Biochemist: How does a binder grip a mostly helical surface crowded with lysines and carboxylates, with little hydrophobic area? That is the problem at this site on a Fis family transcriptional regulator from Cyanophyceae.

The target is: MDPVSLILAALVAGAAKTAGGVAQDAYDGLKALIKRKFESQGKSDSATILDKYEQKPEKTKPLLEDELTEIGADKDEEIVKLAQKLMEQLNPQAAADGKFNVQISGGTVQGLTQQNTGTINQNFS

The starting 82-residue minibinder is: SLSLAARALLAAEAESQRIIDSGNLDNVRTRLRAIYDRVSARVRAHLAAGGESIVDEDIIIEAYVRIVYRYRAVRRRKERAQ

In silico complex, binder last:
Amino acid sequence: MDPVSLILAALVAGAAKTAGGVAQDAYDGLKALIKRKFESQGKSDSATILDKYEQKPEKTKPLLEDELTEIGADKDEEIVKLAQKLMEQLNPQAAADGKFNVQISGGTVQGLTQQNTGTINQNFS
Amino acid sequence: SLSLAARALLAAEAESQRIIDSGNLDNVRTRLRAIYDRVSARVRAHLAAGGESIVDEDIIIEAYVRIVYRYRAVRRRKERAQ
């Protein structure tokens, strides 16, 4: 599954299934990371499409896909890993079967059924 | 004749196009969203009062998506000209 498709699937699945509290923190966190990425690139008003995607995903999917790609959300390990975590919480068997594995430029992001020690903090240079 | 909701949607498109054409691109997506959210609120209020509407949320969101794509095209042309 490509990274942008995983993010889109996580947003739809999270919006539909977090009403019971399960995965609510991961869903809220995923939206917050995406919103912050829009803001960091001067595109904070573009984040308003997330609400429309929750309401009418099929009608807004191409637009949100284009917006996410423009800000590089599909190459953001924190966003992609949180989308994987959300999907694992909502469908653990599919995650164990590797259905949510994705590749970001030169690497594969594994599901969270095991601790990943390869995460690198990129906040210093 | 056009329903109240259909006239509201046409007015929303005209206002949105004026915003896009104005050359002021600050917060355009937020302003466009607000315009179309008002159309949705009017339709929901009409339905909640027991009315009927041929304009539904699918039609409204499709119109919103189209106007946002028009805005994106204008912004990209402006960015290329710089």
């Amino acid at each position: 599954m490509d990274p942008v498709s995983l993010i889109l699937a996580a947003l739809v699945a999270g919006a539909a299934k977090t009403a019971g509290g399960v995965a609510q923190d991961a869903y809220d966190g995923l939206k917050a990371l995406i919103k912050r990425k829009f803001e960091s690139q001067g595109k904070s008003d573009s984040a308003t499409i997330l609400d429309k995607y929750e309401q009418k995903p099929e009608k807004t999917k191409p637009l949100l896909e284009d917006e996410l790609t423009e800000i590089g959300a599909d190459k953001d390990e924190e966003i992609v890993k949180l989308a994987q975590k959300l999907m694992e919480q909502l469908n653990p068997q599919a995650a164990a079967d590797g259905k949510f594995n994705v590749q970001i430029s030169g690497g594969t992001v594994q599901g969270l059924t095991q601790q990943n020690t390869g995460t690198i903090n990129q906040n210093f240079s | 004749s056009l329903s109240l909701a259909a006239r509201a949607l046409l007015a929303a498109e005209a206002e949105s196009q004026r915003i896009i054409d104005s050359g002021n691109l600050d917060n355009v997506r937020t302003r466009l969203r607000a315009i179309y959210d008002r159309v949705s609120a009017r339709v929901r209020a009409h339905l909640a009062a027991g009315g009927e509407s041929i304009v539904d949320e699918d039609i409204i969101i499709e119109a919103y998506v189209r106007i946002v794509y028009r805005y994106r095209a204008v912004r990209r042309r402006k960015e290329r000209a710089q």

Structural biologist: The structures and outcomes here are all predictions, with no measurements behind them. Each variant changes the binder and is compared with the parent, the best design so far.

Biochemist: What happens to binding with V65T?

Structural biologist: Predicted binding decreases. V65, in helix 3, rests against target T60 and L63. Threonine is similar in size but yields no reliable complex, suggesting its hydroxyl suits this patch poorly.

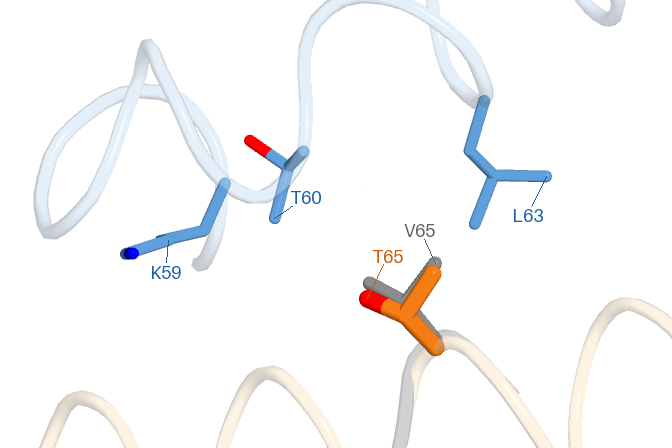
V65T overlaid on the parent's pose near target K59, T60 and L63, with the old side chain gray, the new orange and target residues blue. Throughout, dashed lines are the polar contacts of just the one model drawn; only those that persist from model to model count as bonds in the text.

Biochemist: Is R29F predicted to improve on the parent?

Structural biologist: Yes, greatly, and it becomes the parent. In helix 2, arginine contacts target D45, hydrogen-bonds to S46 and pairs with E67. Phenylalanine lies against all three and adds a backbone hydrogen bond to D45. Other contacts shift too, but a ring may fit here better than a flexible charge.

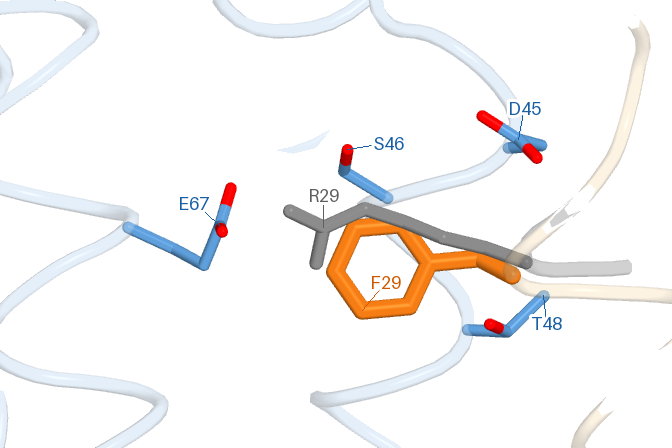
R29F beside target D45, S46, T48 and E67.

Biochemist: True or false: with V65A, the design no longer matches the parent.

Structural biologist: True, it is predicted to bind far less well, with no convincing placement. Alanine probably cannot fill valine's space against target T60 and L63.

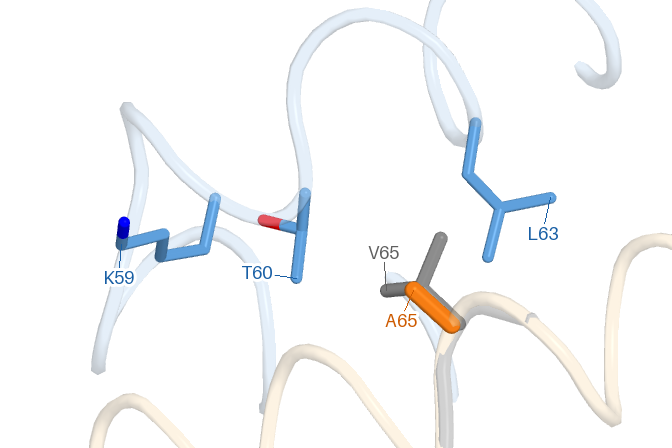
V65A on the parent's pose, near target K59, T60 and L63.

Biochemist: Is E57D tolerated?

Structural biologist: Yes, with predicted affinity about unchanged, so the parent stays. Either acid at this helix 3 position only grazes target K56.

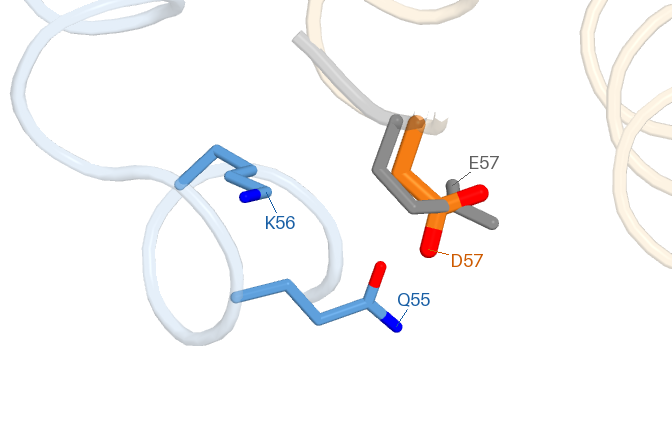
E57D beside target Q55 and K56.

Biochemist: How does Y69F bind compared with the parent?

Structural biologist: Far more weakly, as modelled. Y69, in helix 3, lies against target L63 and D66, hydrogen-bonding to D66 and the backbone of P62 and L63. Phenylalanine gives no dependable pose, which points to the missing hydroxyl.

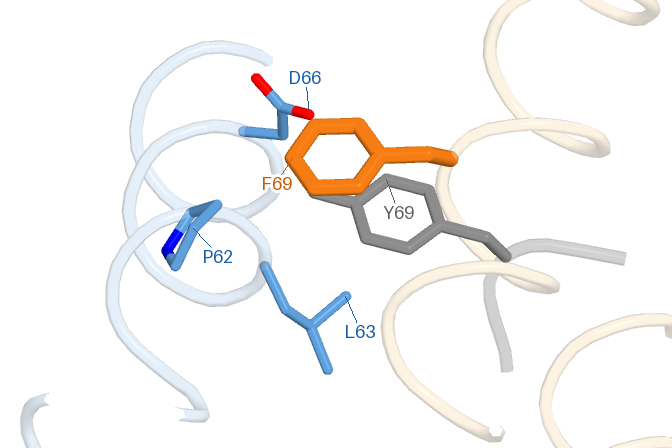
Y69F with target P62, L63 and D66.

Biochemist: What does R72E do to binding?

Structural biologist: Predicted binding drops sharply. R72, in helix 3, forms salt bridges with target E67 and E70. Glutamate would presumably repel both, and no credible complex emerges.

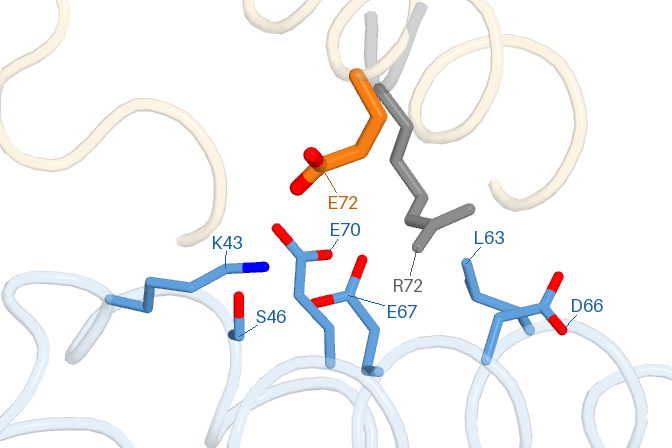
R72E among target residues including D66, E67 and E70.

Biochemist: Would R75Y be an improvement?

Structural biologist: No, a large predicted step backward. R75, in helix 3, sits near the like charge of target K43, but pairs with E67 and E70 and hydrogen-bonds to S46. Tyrosine cannot supply those salt bridges, perhaps explaining its uncertain placement.

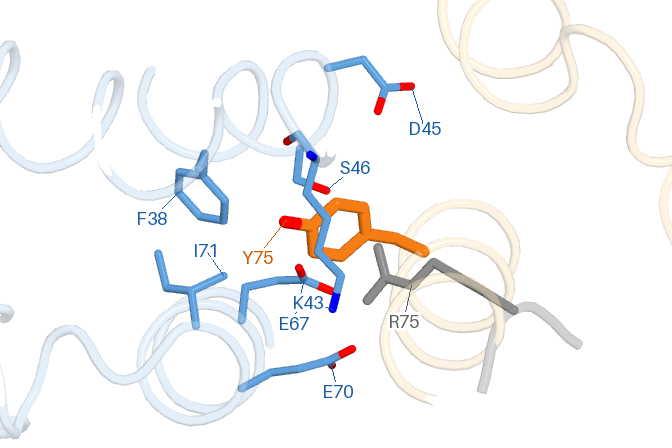
R75Y on the parent's pose, near target K43, S46, E67 and E70.

Biochemist: True or false: with R33G, the design no longer binds as well.

Structural biologist: False; it is predicted to bind better and becomes the parent. R33, in helix 2, pairs with target D51 but presses against positively charged K52. Glycine only brushes K52, and binder T30 gains a hydrogen bond to target T48. Relieving repulsion may outweigh losing the salt bridge.

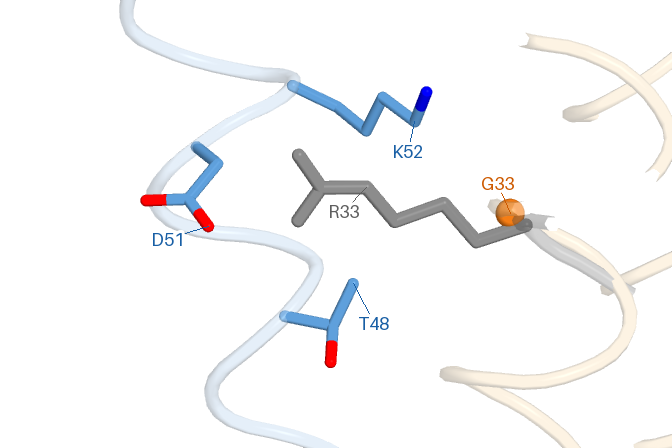
R33G beside target T48, D51 and K52.

Biochemist: Is D58V tolerated?

Structural biologist: No, much of the predicted affinity is lost. D58, in helix 3, pairs with target K56 and contacts K59. Valine leaves the pose unresolved, plausibly because these lysines favor a negative partner.

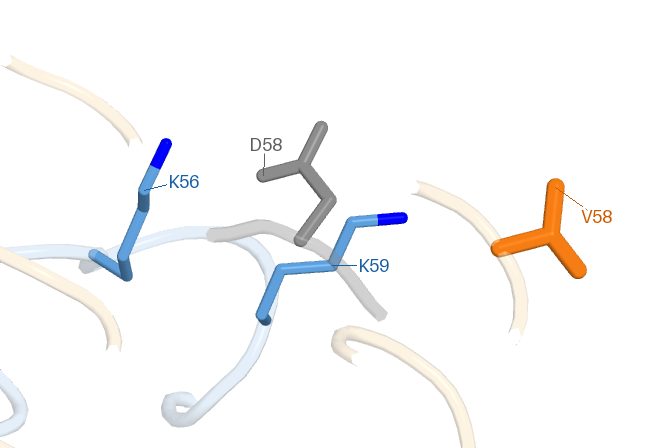
D58V on the parent's pose, near target K56 and K59.

Biochemist: Describe how Y69H compares with the parent.

Structural biologist: Its modelled binding is far weaker. Histidine scarcely reaches target L63 and loses tyrosine's hydrogen bonds. New contacts from binder F29 and Y64 to target I49 do not compensate. Taken with Y69F, this suggests that both reach and hydroxyl matter.

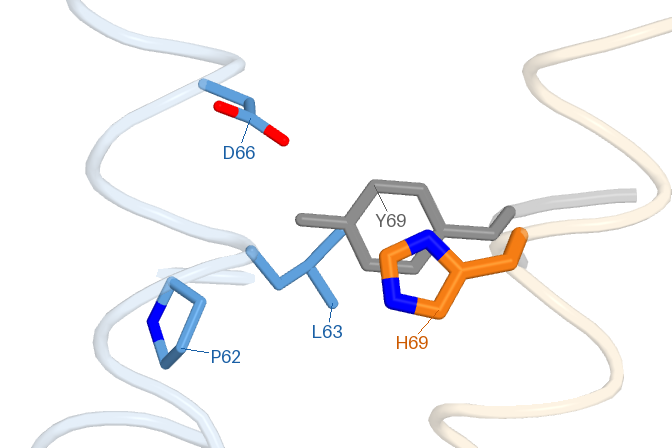
Y69H with target P62, L63 and D66.

Biochemist: What happens with R72Y?

Structural biologist: Predicted binding stays about level, and the parent keeps arginine. Tyrosine trades the salt bridges for a hydrogen bond to target E67, and binder Y69 loses its hydrogen bonds. Added packing may offset this: binder F29 and Y64 meet target I49, and F29 also meets target T48.

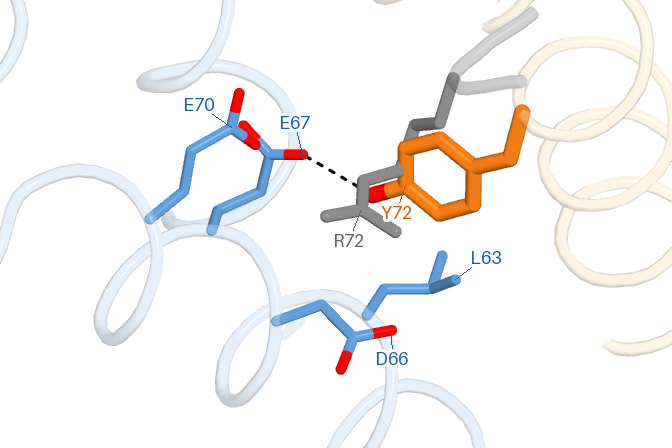
R72Y beside target L63, D66, E67 and E70.

Biochemist: Is I61R expected to improve matters?

Structural biologist: No, it is a major predicted setback. I61, in helix 3, nestles among target K52, K56, K59 and T60. Arginine gives no trustworthy pose, probably because it brings bulk and positive charge among lysines.

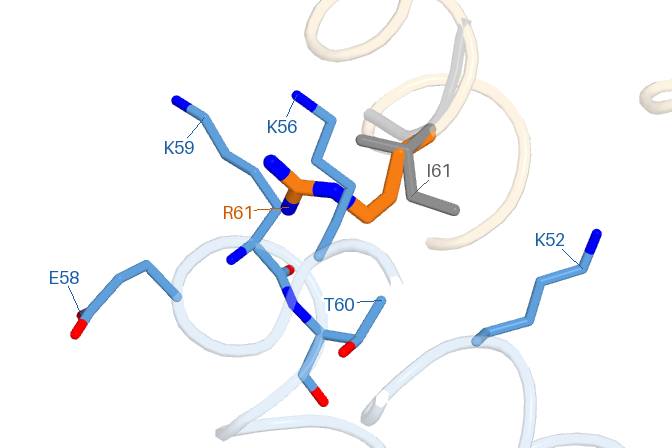
I61R on the parent's pose, near target K52, K56, K59 and T60.

Biochemist: True or false: R72H binds at least as well as the parent.

Structural biologist: False, it is predicted to bind less well. Histidine loses arginine's salt bridges and hardly contacts target E67, which also loses its pairing with binder R75. The extra packing seen with R72Y recurs, so the difference may lie in how well target E67 is engaged.

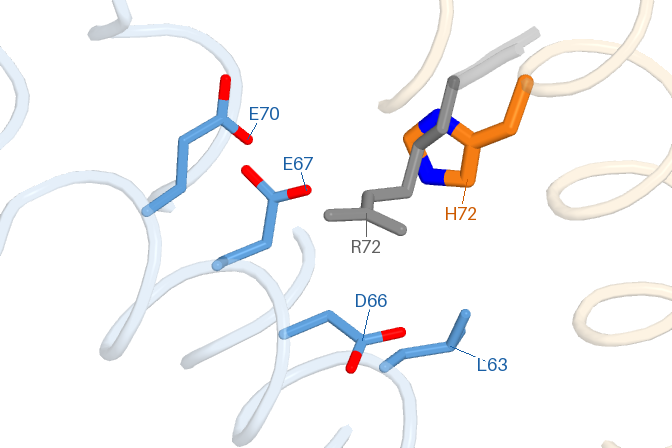
R72H beside target L63, D66, E67 and E70.

Biochemist: Is I61D tolerated without loss?

Structural biologist: No, predicted affinity falls. Aspartate still contacts target K56 and K59, even forming a salt bridge with K56, but gives up K52 and T60. Negative charge seems less harmful here than positive, yet isoleucine's broader packing apparently beats both.

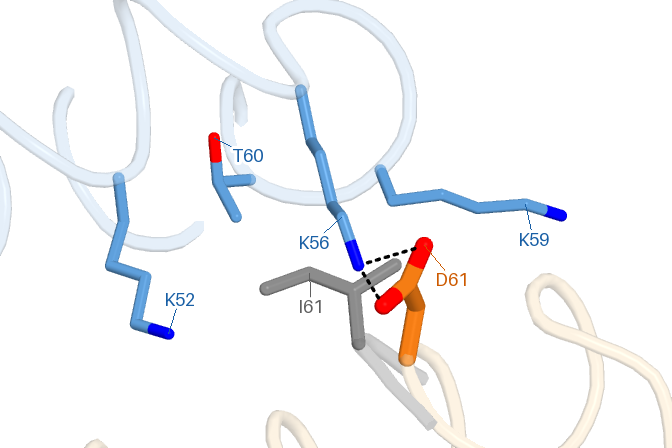
I61D among target K52, K56, K59 and T60.

Biochemist: How does N27H compare?

Structural biologist: It is predicted to bind much like the parent, and is not kept. Either loop residue only skims target D45. Binder T30's hydrogen bond and Y69's packing against target D66 disappear at little apparent cost.

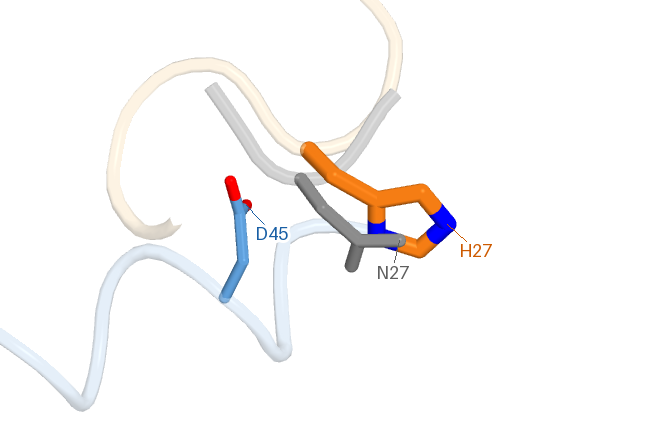
N27H near target D45.

Biochemist: What happens to binding with E62Y?

Structural biologist: It decreases in the prediction. E62, in helix 3, lies along target K59 and pairs with its charge. Tyrosine makes no lasting contact, so losing that pairing is the likely cause.

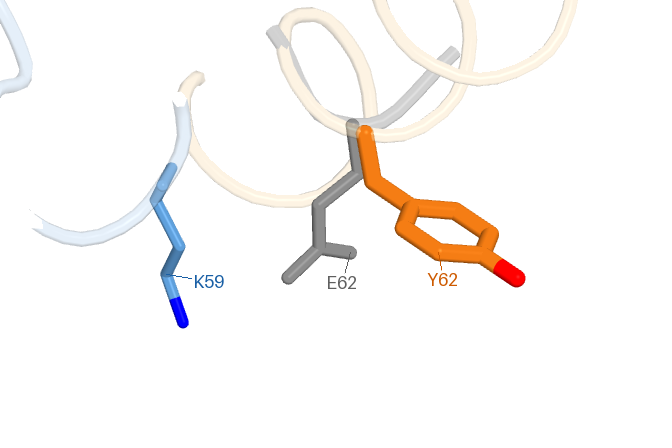
E62Y near target K59.

Biochemist: Is V68S predicted to be an improvement?

Structural biologist: Yes, and it becomes the parent. In helix 3, serine touches target L63 as valine does. Binder F29 gains contact with target I49, and binder Y64 with target L63, while binder T30's hydrogen bond and R72's packing against target E67 are lost. The smaller residue may let its neighbors settle, but the contacts do not clearly explain the gain.

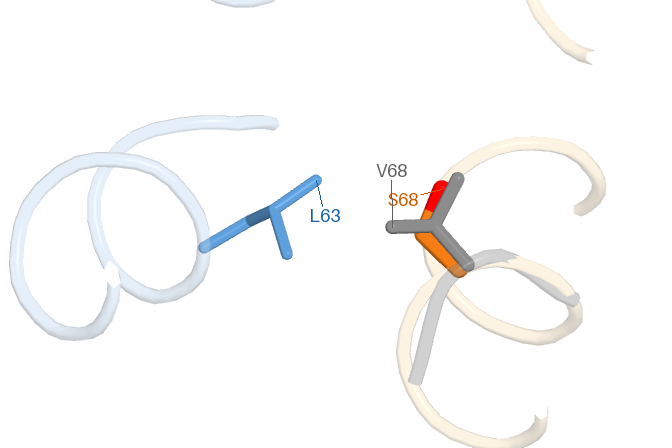
V68S beside target L63.

Biochemist: True or false: with R75D, the design no longer binds as well.

Structural biologist: True, predicted binding weakens. Arginine pairs with target E67 and E70, whereas aspartate holds no consistent contact, even with nearby target K43. Binder T30 gains hydrogen bonds, but as with R75Y, losing the positive charge appears costly.

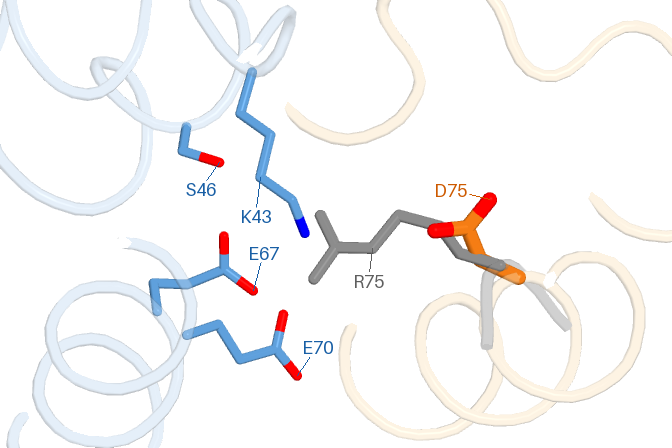
R75D with target K43, S46, E67 and E70.

Biochemist: Which design ranks highest overall?

Structural biologist: The one carrying R29F, R33G and V68S, predicted to bind far better than the start, with a confidently modelled interface.

Its sequence is: SLSLAARALLAAEAESQRIIDSGNLDNVFTRLGAIYDRVSARVRAHLAAGGESIVDEDIIIEAYVRISYRYRAVRRRKERAQ

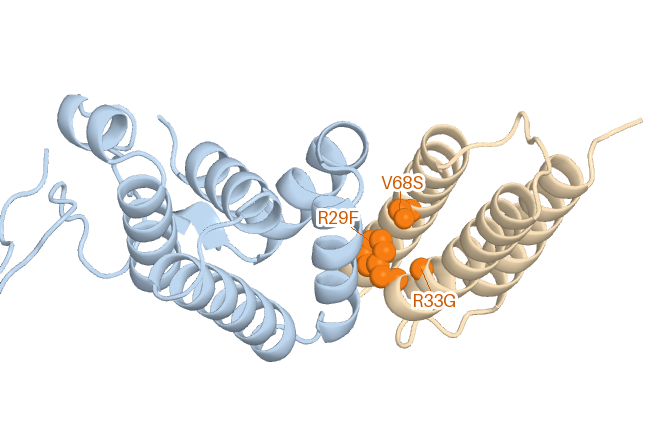
The final complex, with the target pale blue, the binder pale orange and side chains that differ from the start as orange spheres.

Biochemist: So what does this target want from a binder?

Structural biologist: The predictions favor a nonpolar center on helix 3 with complementary charges on either side. Binder I61 and V65 pack around target T60, while binder Y69 reaches target P62, L63 and D66 with its hydroxyl. On one side, the binder's acidic D58 and E62 meet target K56 and K59. On the other, its R72 and R75 meet target E67 and E70, though tyrosine can stand in at 72. Elsewhere on the binder, they favor an aromatic ring at 29 and small residues at 33 and 68.

They disfavor shrinking binder V65 or making it polar, charging position 61, replacing Y69 with phenylalanine or histidine, removing the acids at 58 and 62, and facing the target's glutamates with more acid.